Target, a bacterial polymerase beta nucleotidyltransferase domain-containing protein: MKCTIMDDCWESMVNTMSGQLEILQKKFHPIFKRYKVQKAIVFGSFARDEPSVHSDLDLILIQNTDKRFFDRYEGIQIDLVKAAGKYPIDLLIYTPQELEAISHRHFIARALGEGKVIYESE

Starting binder, a 122-residue nanobody: EVQLVESGGGLVQPGRSLTLSCAASGFISDDSAMGWYRQAPGKQRELVALIIGEITDYADSVKGRFTISRDNAKNSIYLQMNSLRPEDTALYYCAKSKRRFGFSPSEDDYYWGQGTQVTVSS

Predicted complex (target, then binder):
């Protein structure tokens, strides 16, 4: 047992960002489903469980769409911003093909390496 | 803090070409959006072209005629404008996203240059 009576408090005290991520994940789930998101990856401080009231929520979404890159944000961005409440969102939406083509870039490779998948469709 | 300086605007006849340049100061990651917007008299500012890493996108009205590019060594982006039409007359703004990565449709999330005038007239 990694938690004694006092250690139950430790998990609560240590991991406010992980608890917040679970709450956000539940709120985001119907939005991702509505917009046919294939996969959602959070990275940055939320993925590292580093609590901060000033943290951005860093998201990469994978979506199979014929919309041009920047039109993909219509609707889903507003819904995600409302669900995220106080957390600003950094949002990037790729098709699977686009993500594969850029997966070699240092920023993307780091984000995929440290990121947590919070949604994946079947 | 990022400062953006546009150049290359001018008066040209329909069918001619221009190249706009935008030099950015400070550290620039190519993981966030940079791009060109334009505002014609009496109209809202509209996205013309955006670049994030290797991904480019264009407004339908300019697709096939305009090409955005980036030179990371010069910390600059360019807009090659071919087959110019009178309806391309506008003040052209360079923009850089304030987000660490990705795209935002909100004008408040961008640093803006002062703009360079392009006038296409017979």
């Amino acid at each position: 047992m990694k938690c004694t009576i006092m250690d139950d408090c430790w998990e609560s005290m240590v991991n406010t960002m992980s608890g917040q991520l679970e709450i956000l994940q539940k709120k985001f789930h119907p939005i991702f489903k509505r917009y046919k998101v294939q996969k959602a990856i959070v990275f940055g401080s939320f993925a590292r469980d580093e609590p901060s009231v000033h943290s951005d929520l860093d998201l990469i979404l994978i979506q199979n769409t014929d919309k041009r890159f920047f039109d993909r944000y219509e609707g889903i961005q507003i819904d995600l911003v409302k669900a995220a409440g106080k957390y600003p969102i950094d949002l990037l939406i790729y098709t699977p093909q686009e993500l594969e083509a850029i997966s070699h870039r240092h920023f993307i490779a780091r984000a995929l390496g440290e990121g947590k998948v919070i949604y994946e469709s079947e | 803090e990022v400062q953006l300086v546009e150049s290359g605007g001018g008066l040209v006849q329909p069918g001619r070409s221009l190249t706009l340049s935008c030099a950015a100061s400070g550290f620039i990651s190519d993981d966030s959006a940079m791009g060109w917007y334009r505002q014609a008299p009496g109209k809202q500012r509209e996205l013309v072209a955006l670049i994030i890493g290797e991904i480019t996108d264009y407004a339908d009205s300019v697709k096939g005629r305009f090409t955005i590019s980036r030179d990371n060594a010069k910390n600059s982006i360019y807009l090659q404008m071919n087959s110019l039409r009178p309806e391309d007359t506008a003040l052209y703004y360079c923009a850089k996203s304030k987000r660490r990565f990705g795209f935002s449709p909100s004008e408040d999330d961008y640093y803006w240059g002062q703009g360079t005038q392009v006038t296409v007239s017979s």

The site combines an aromatic helix (target F69, F70 and Y73), acidic strand residues (D58 and D90) and a patch around R105 and F107. The binder's CDR2 loop meets the helix, CDR3 spans the helix and strands, and CDR1 covers the patch. Numbering is sequential along each chain and follows no antibody scheme. All structures and binding effects here are computed, not measured. Each trial mutates the best design so far, called the parent.

## Trial 1: D31->F

Binder D31, in CDR1, forms a salt bridge with target R105 and rests against F107. With phenylalanine, computed binding goes up sharply, and the variant becomes the parent. The ring contacts target R105, F107 and I108, while binder E54 now pairs with R105. Broader nonpolar contact probably outweighs the lost charge.

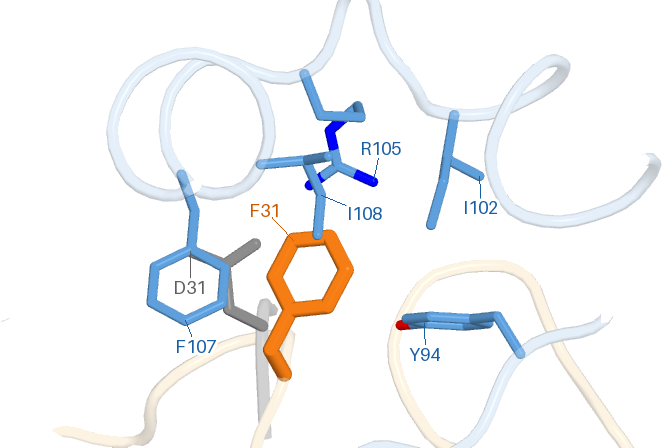
D31->F near target R105, F107 and I108, with the old side chain gray, the new one orange and target residues blue. In every panel, a dashed line is a polar contact in that particular model; the description keeps to bonds found in a majority of the models.

## Trial 2: G102->V

Binder G102, in CDR3, only grazes target L91 and L92. The valine variant is a far poorer predicted binder and is dropped. It cannot be placed reliably on the target. The loop may need glycine's small size or backbone freedom to approach this strand.

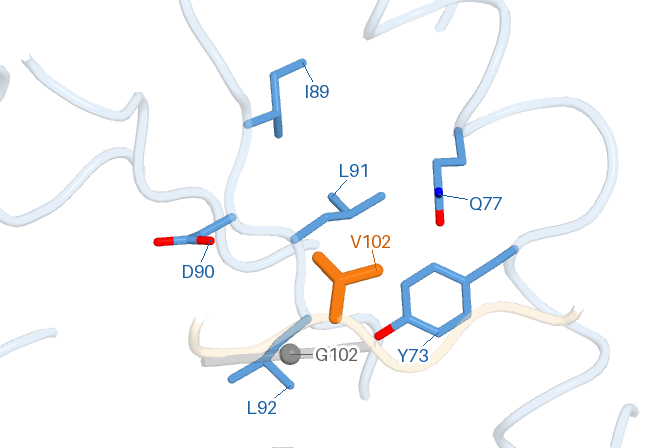
G102->V beside target D90, L91 and L92.

## Trial 3: F31->Q

Binder F31 lies against target R105, F107 and I108. Glutamine is expected to reduce affinity, so F31 stays. Of those partners, only F107 remains, suggesting that a flexible polar side chain covers the patch less well than the ring.

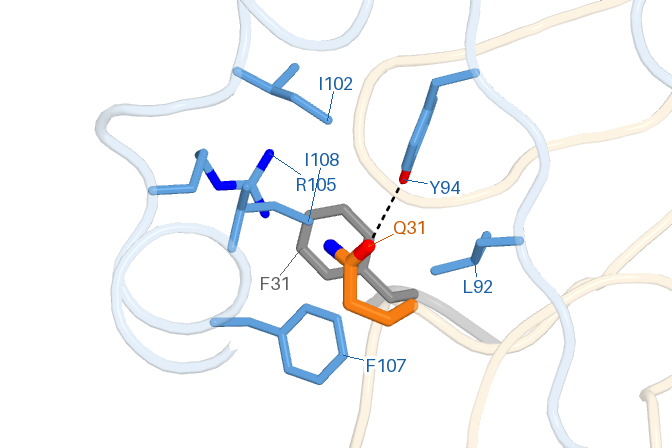
F31->Q beside target R105, F107 and I108.

## Trial 4: R100->K

Binder R100, in CDR3, forms salt bridges with target D56, D58 and D90. Computed binding is essentially unchanged with lysine, and the parent is retained. K100 keeps these bridges and adds a backbone hydrogen bond to target D90. Positive charge seems to matter more than which group carries it.

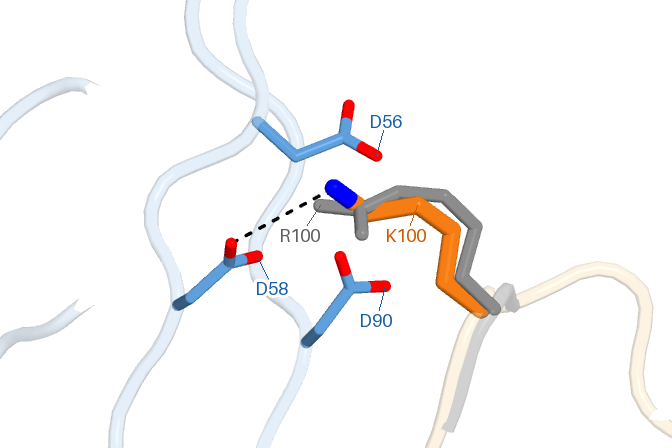
R100->K with target D56, D58 and D90.

## Trial 5: D57->F, R99->F, R100->K, F103->Y

In CDR2, binder D57 touches target R68 and F70 and hydrogen-bonds to the F69 backbone. In CDR3, R99 and R100 pair with the target's aspartates, while F103 meets target F70 and Y73. The combination comes out far behind in the prediction and is discarded.

Binder F57 loses the hydrogen bond, F99 forms no salt bridges, and K100 bridges only to target D58, although Y103 adds contact with target F69. Lost polar interactions are a plausible cause, but no single mutation can be blamed.

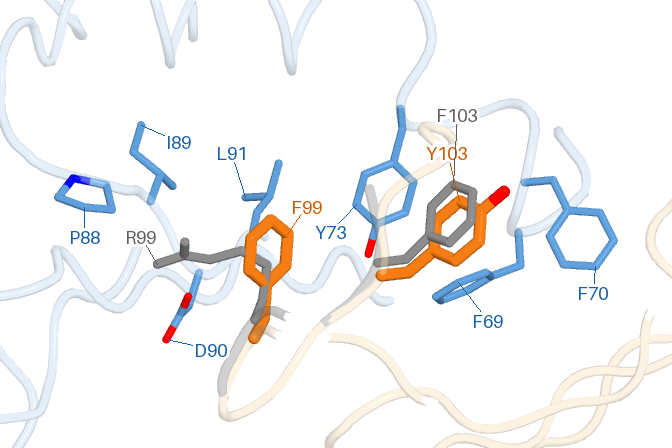
F103->Y and R99->F near target F69, F70, Y73 and D90.

## Trial 6: I52->L

Binder I52, in CDR2, contacts target F69 and L92. The leucine variant is predicted to bind better and becomes the parent. L52 keeps both partners and also reaches target F70, so its different branching may fit the aromatic helix better. Elsewhere, binder S104 gains a hydrogen bond to target Q77, while binder E54 loses its salt bridge.

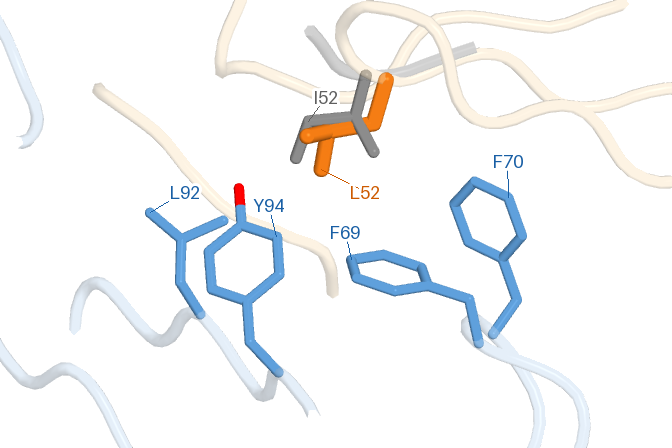
I52->L beside target F69, F70 and L92.

## Trial 7: D30->R, F31->N, L50->P, F103->Y

In CDR1, binder D30 pairs with target R105, and F31 covers the adjoining patch. Binder L50, in CDR2, touches target F70, and F103 touches both F70 and Y73. Together the mutations are expected to enhance affinity, and all four are carried forward.

The new side chains do not readily explain this. Binder R30 sits near the like-charged target R105, N31 touches only target F107, and P50 and Y103 keep their predecessors' partners. The benefit may be indirect: binder E54 regains its bridge to target R105, I55 reaches target F70, and P105 reaches target E74. No mutation can be credited individually.

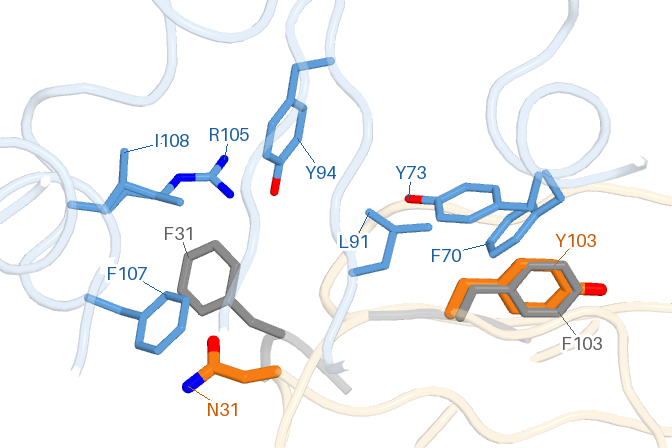
F103->Y and F31->N near target F70, Y73, R105 and F107.

## Trial 8: F101->Y

Binder F101, in CDR3, nestles among target F43, D58, D90, L91, L92 and F107. Tyrosine comes out about level in the prediction and is not adopted. It loses contact with the target leucines, and binder R100 loses its bridges to target D56 and D58. The contacts do not explain why this costs so little.

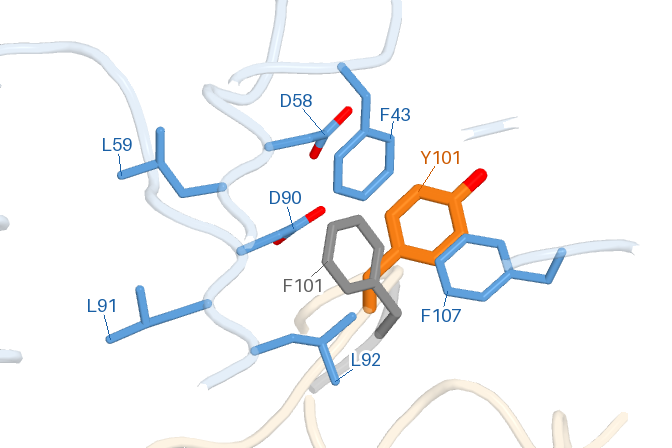
F101->Y among target F43, D58, D90, L92 and F107.

## Trial 9: Y103->N

Binder Y103 lies against target F70 and Y73, and its backbone hydrogen-bonds to that of target L91. Computed binding goes down steeply with asparagine, and the parent stands. No dependable bound arrangement emerges. A small polar side chain probably cannot replace the ring that holds CDR3 against the helix.

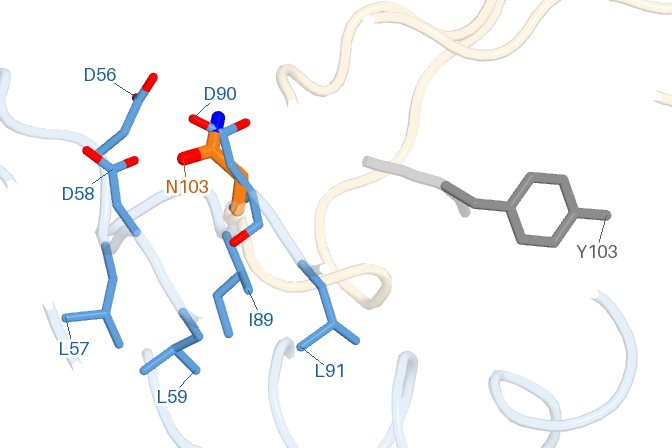
Y103->N, overlaid on the parent's pose, with target D58, I89, D90 and L91.

## Trial 10: S104->L

Binder S104, in CDR3, hydrogen-bonds to target Q77. The leucine variant is predicted to bind worse and is set aside. L104 touches target Q77 and L91, but neither it nor binder D109 now hydrogen-bonds to Q77. The added nonpolar contact apparently fails to repay those losses.

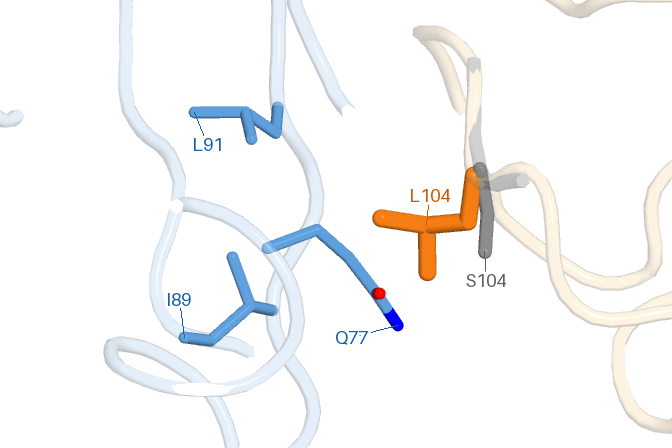
S104->L beside target Q77, I89 and L91.

## Trial 11: L52->Q

Binder L52 sits against target F69 and F70. Glutamine is expected to reduce affinity greatly, so leucine stays. Q52 touches the same rings, but binder E54 loses its bridge to target R105. Burying a polar amide here likely sacrifices hydrogen bonds to water with little in return.

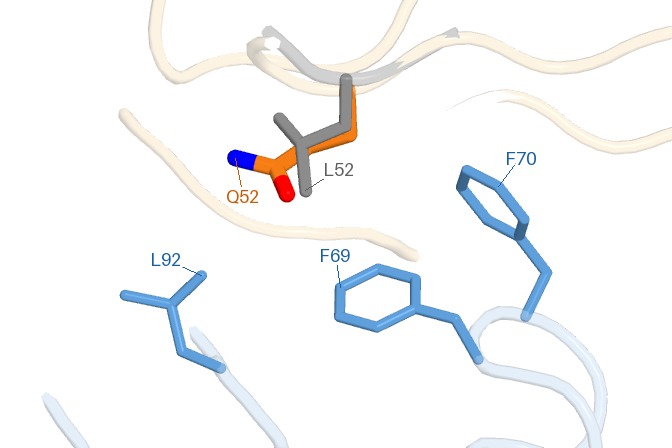
L52->Q with target F69, F70 and L92.

## Trial 12: R100->P

Binder R100 bridges to target D56, D58 and D90 and makes a backbone hydrogen bond to D90. The proline variant falls far behind in the prediction and is rejected. P100 makes only marginal contact with target D90. Unlike lysine, proline offers neither a charge nor a backbone NH, which probably explains the loss, and it may also distort the loop.

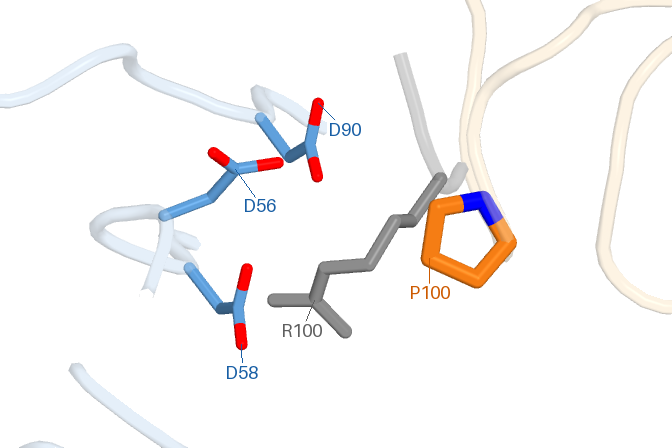
R100->P facing target D56, D58 and D90.

## Trial 13: R99->Y

Binder R99 forms a salt bridge with target D90. Tyrosine gives a poorer predicted binder, leaving the parent in place. Y99 touches target I89 and hydrogen-bonds to target Q77, while binder D109 loses its own bond to Q77. These contacts seem an inadequate substitute for charge pairing.

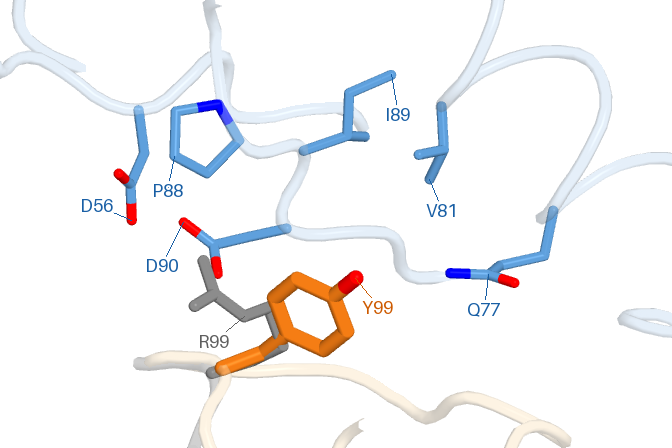
R99->Y near target Q77, I89 and D90.

## Trial 14: N31->I, I55->L, R99->L, S104->Y

Binder N31 touches target F107, and I55, in CDR2, touches target F69 and F70. Binder R99 and S104 make polar contacts with target D90 and Q77, respectively. Computed binding goes down heavily, and none of the mutations is kept. The variant's placement is too uncertain to assign contacts. Earlier replacements at binder positions 99 and 104 suggest that these may contribute, but the effects cannot be separated.

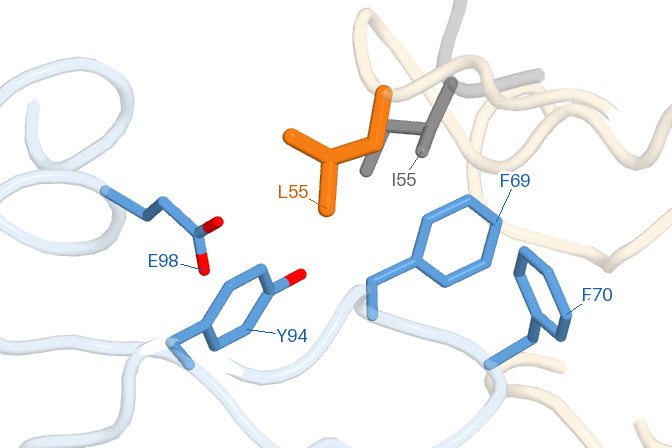
I55->L near target F69, F70, Y94 and E98.

## Trial 15: R30->D, N31->Y, L52->Q, F101->Y

Binder R30 lies near target R105, N31 against target F107, L52 against the aromatic helix, and F101 in the pocket around target F43. The variant is predicted to bind worse and is not kept.

Binder D30 has no stable partner, Y31 adds target I108, Q52 still meets the helix, and Y101 loses target L91. L52->Q is the likeliest liability given its effect alone. The setback is smaller here, so the other mutations may partly compensate.

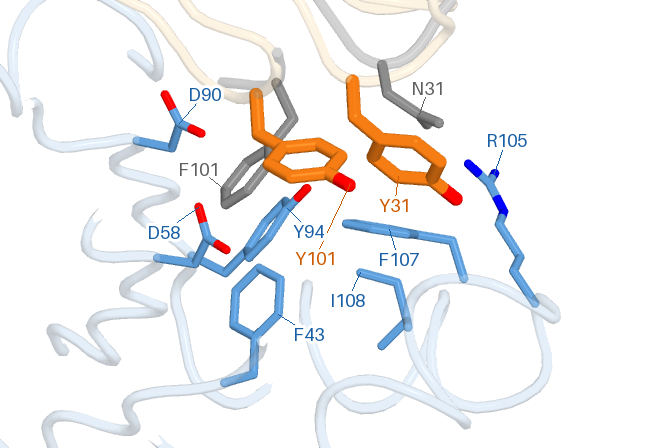
F101->Y and N31->Y with target F43, D58, D90, F107 and I108.

## Trial 16: P50->L, L52->G, F101->L, P105->V

Binder P50 and L52 both touch target F70, F101 occupies its pocket, and P105, in CDR3, meets target Y73, E74 and Q77. The result is a much poorer predicted binder, and the parent is retained.

Binder L50 adds target F69, but G52 has no steady contact and L101 loses target D58, L91 and L92. Binder V105 touches target Y73 and makes a backbone hydrogen bond to Q77, while binder R100 and Y103 lose their backbone hydrogen bonds. Reduced packing and a shifted CDR3 may both contribute.

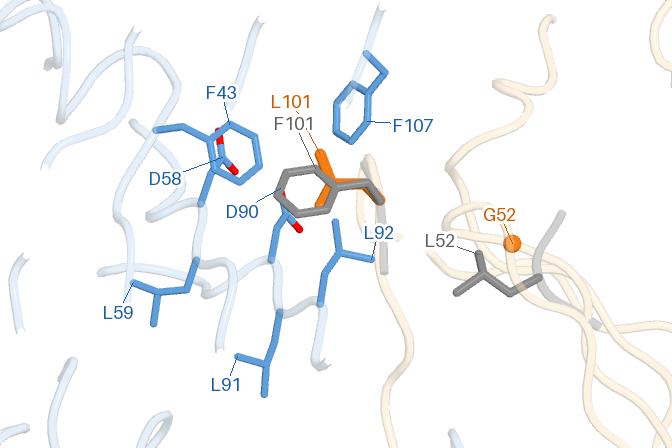
F101->L and L52->G with target F43, D90, L92 and F107.

## The final design and what the target favors

The best design comes from trial 7 and is predicted to bind far better than the start. It carries D30->R, D31->N, L50->P, I52->L and F103->Y, and its interface is modelled with confidence.

Final sequence: EVQLVESGGGLVQPGRSLTLSCAASGFISRNSAMGWYRQAPGKQRELVAPILGEITDYADSVKGRFTISRDNAKNSIYLQMNSLRPEDTALYYCAKSKRRFGYSPSEDDYYWGQGTQVTVSS

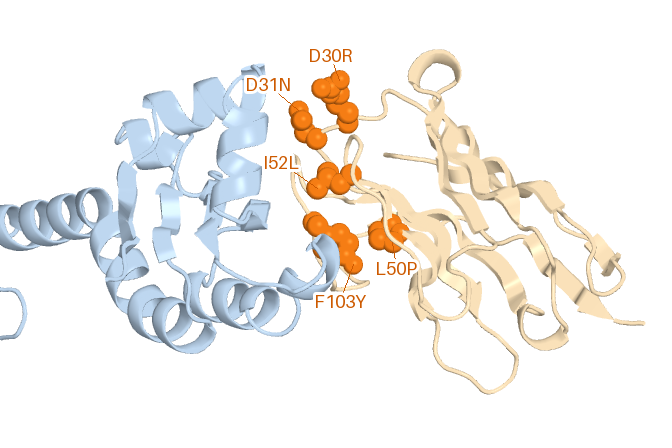
The final complex, with the target pale blue, the binder pale orange and side chains that differ from the start as orange spheres.

The predictions favor positive charge facing target D56, D58 and D90: arginine at binder position 99, and arginine or lysine at 100. Further along CDR3, they favor phenylalanine or tyrosine at 101, glycine at 102, and an aromatic ring at 103 against target F70 and Y73. Serine at 104, which hydrogen-bonds to target Q77, fares better than leucine.

In CDR2, the predictions favor a nonpolar side chain at 52 against target F69 and F70, with leucine the best tried. CDR1 is less clear-cut. Phenylalanine at 31 outperforms aspartate and glutamine in single mutations, yet the best design carries asparagine, introduced alongside other changes.

The changes to avoid, by these predictions, are removing the positive charges opposite the target's aspartates, crowding binder position 102, removing the ring at 103 and placing a polar side chain at 52.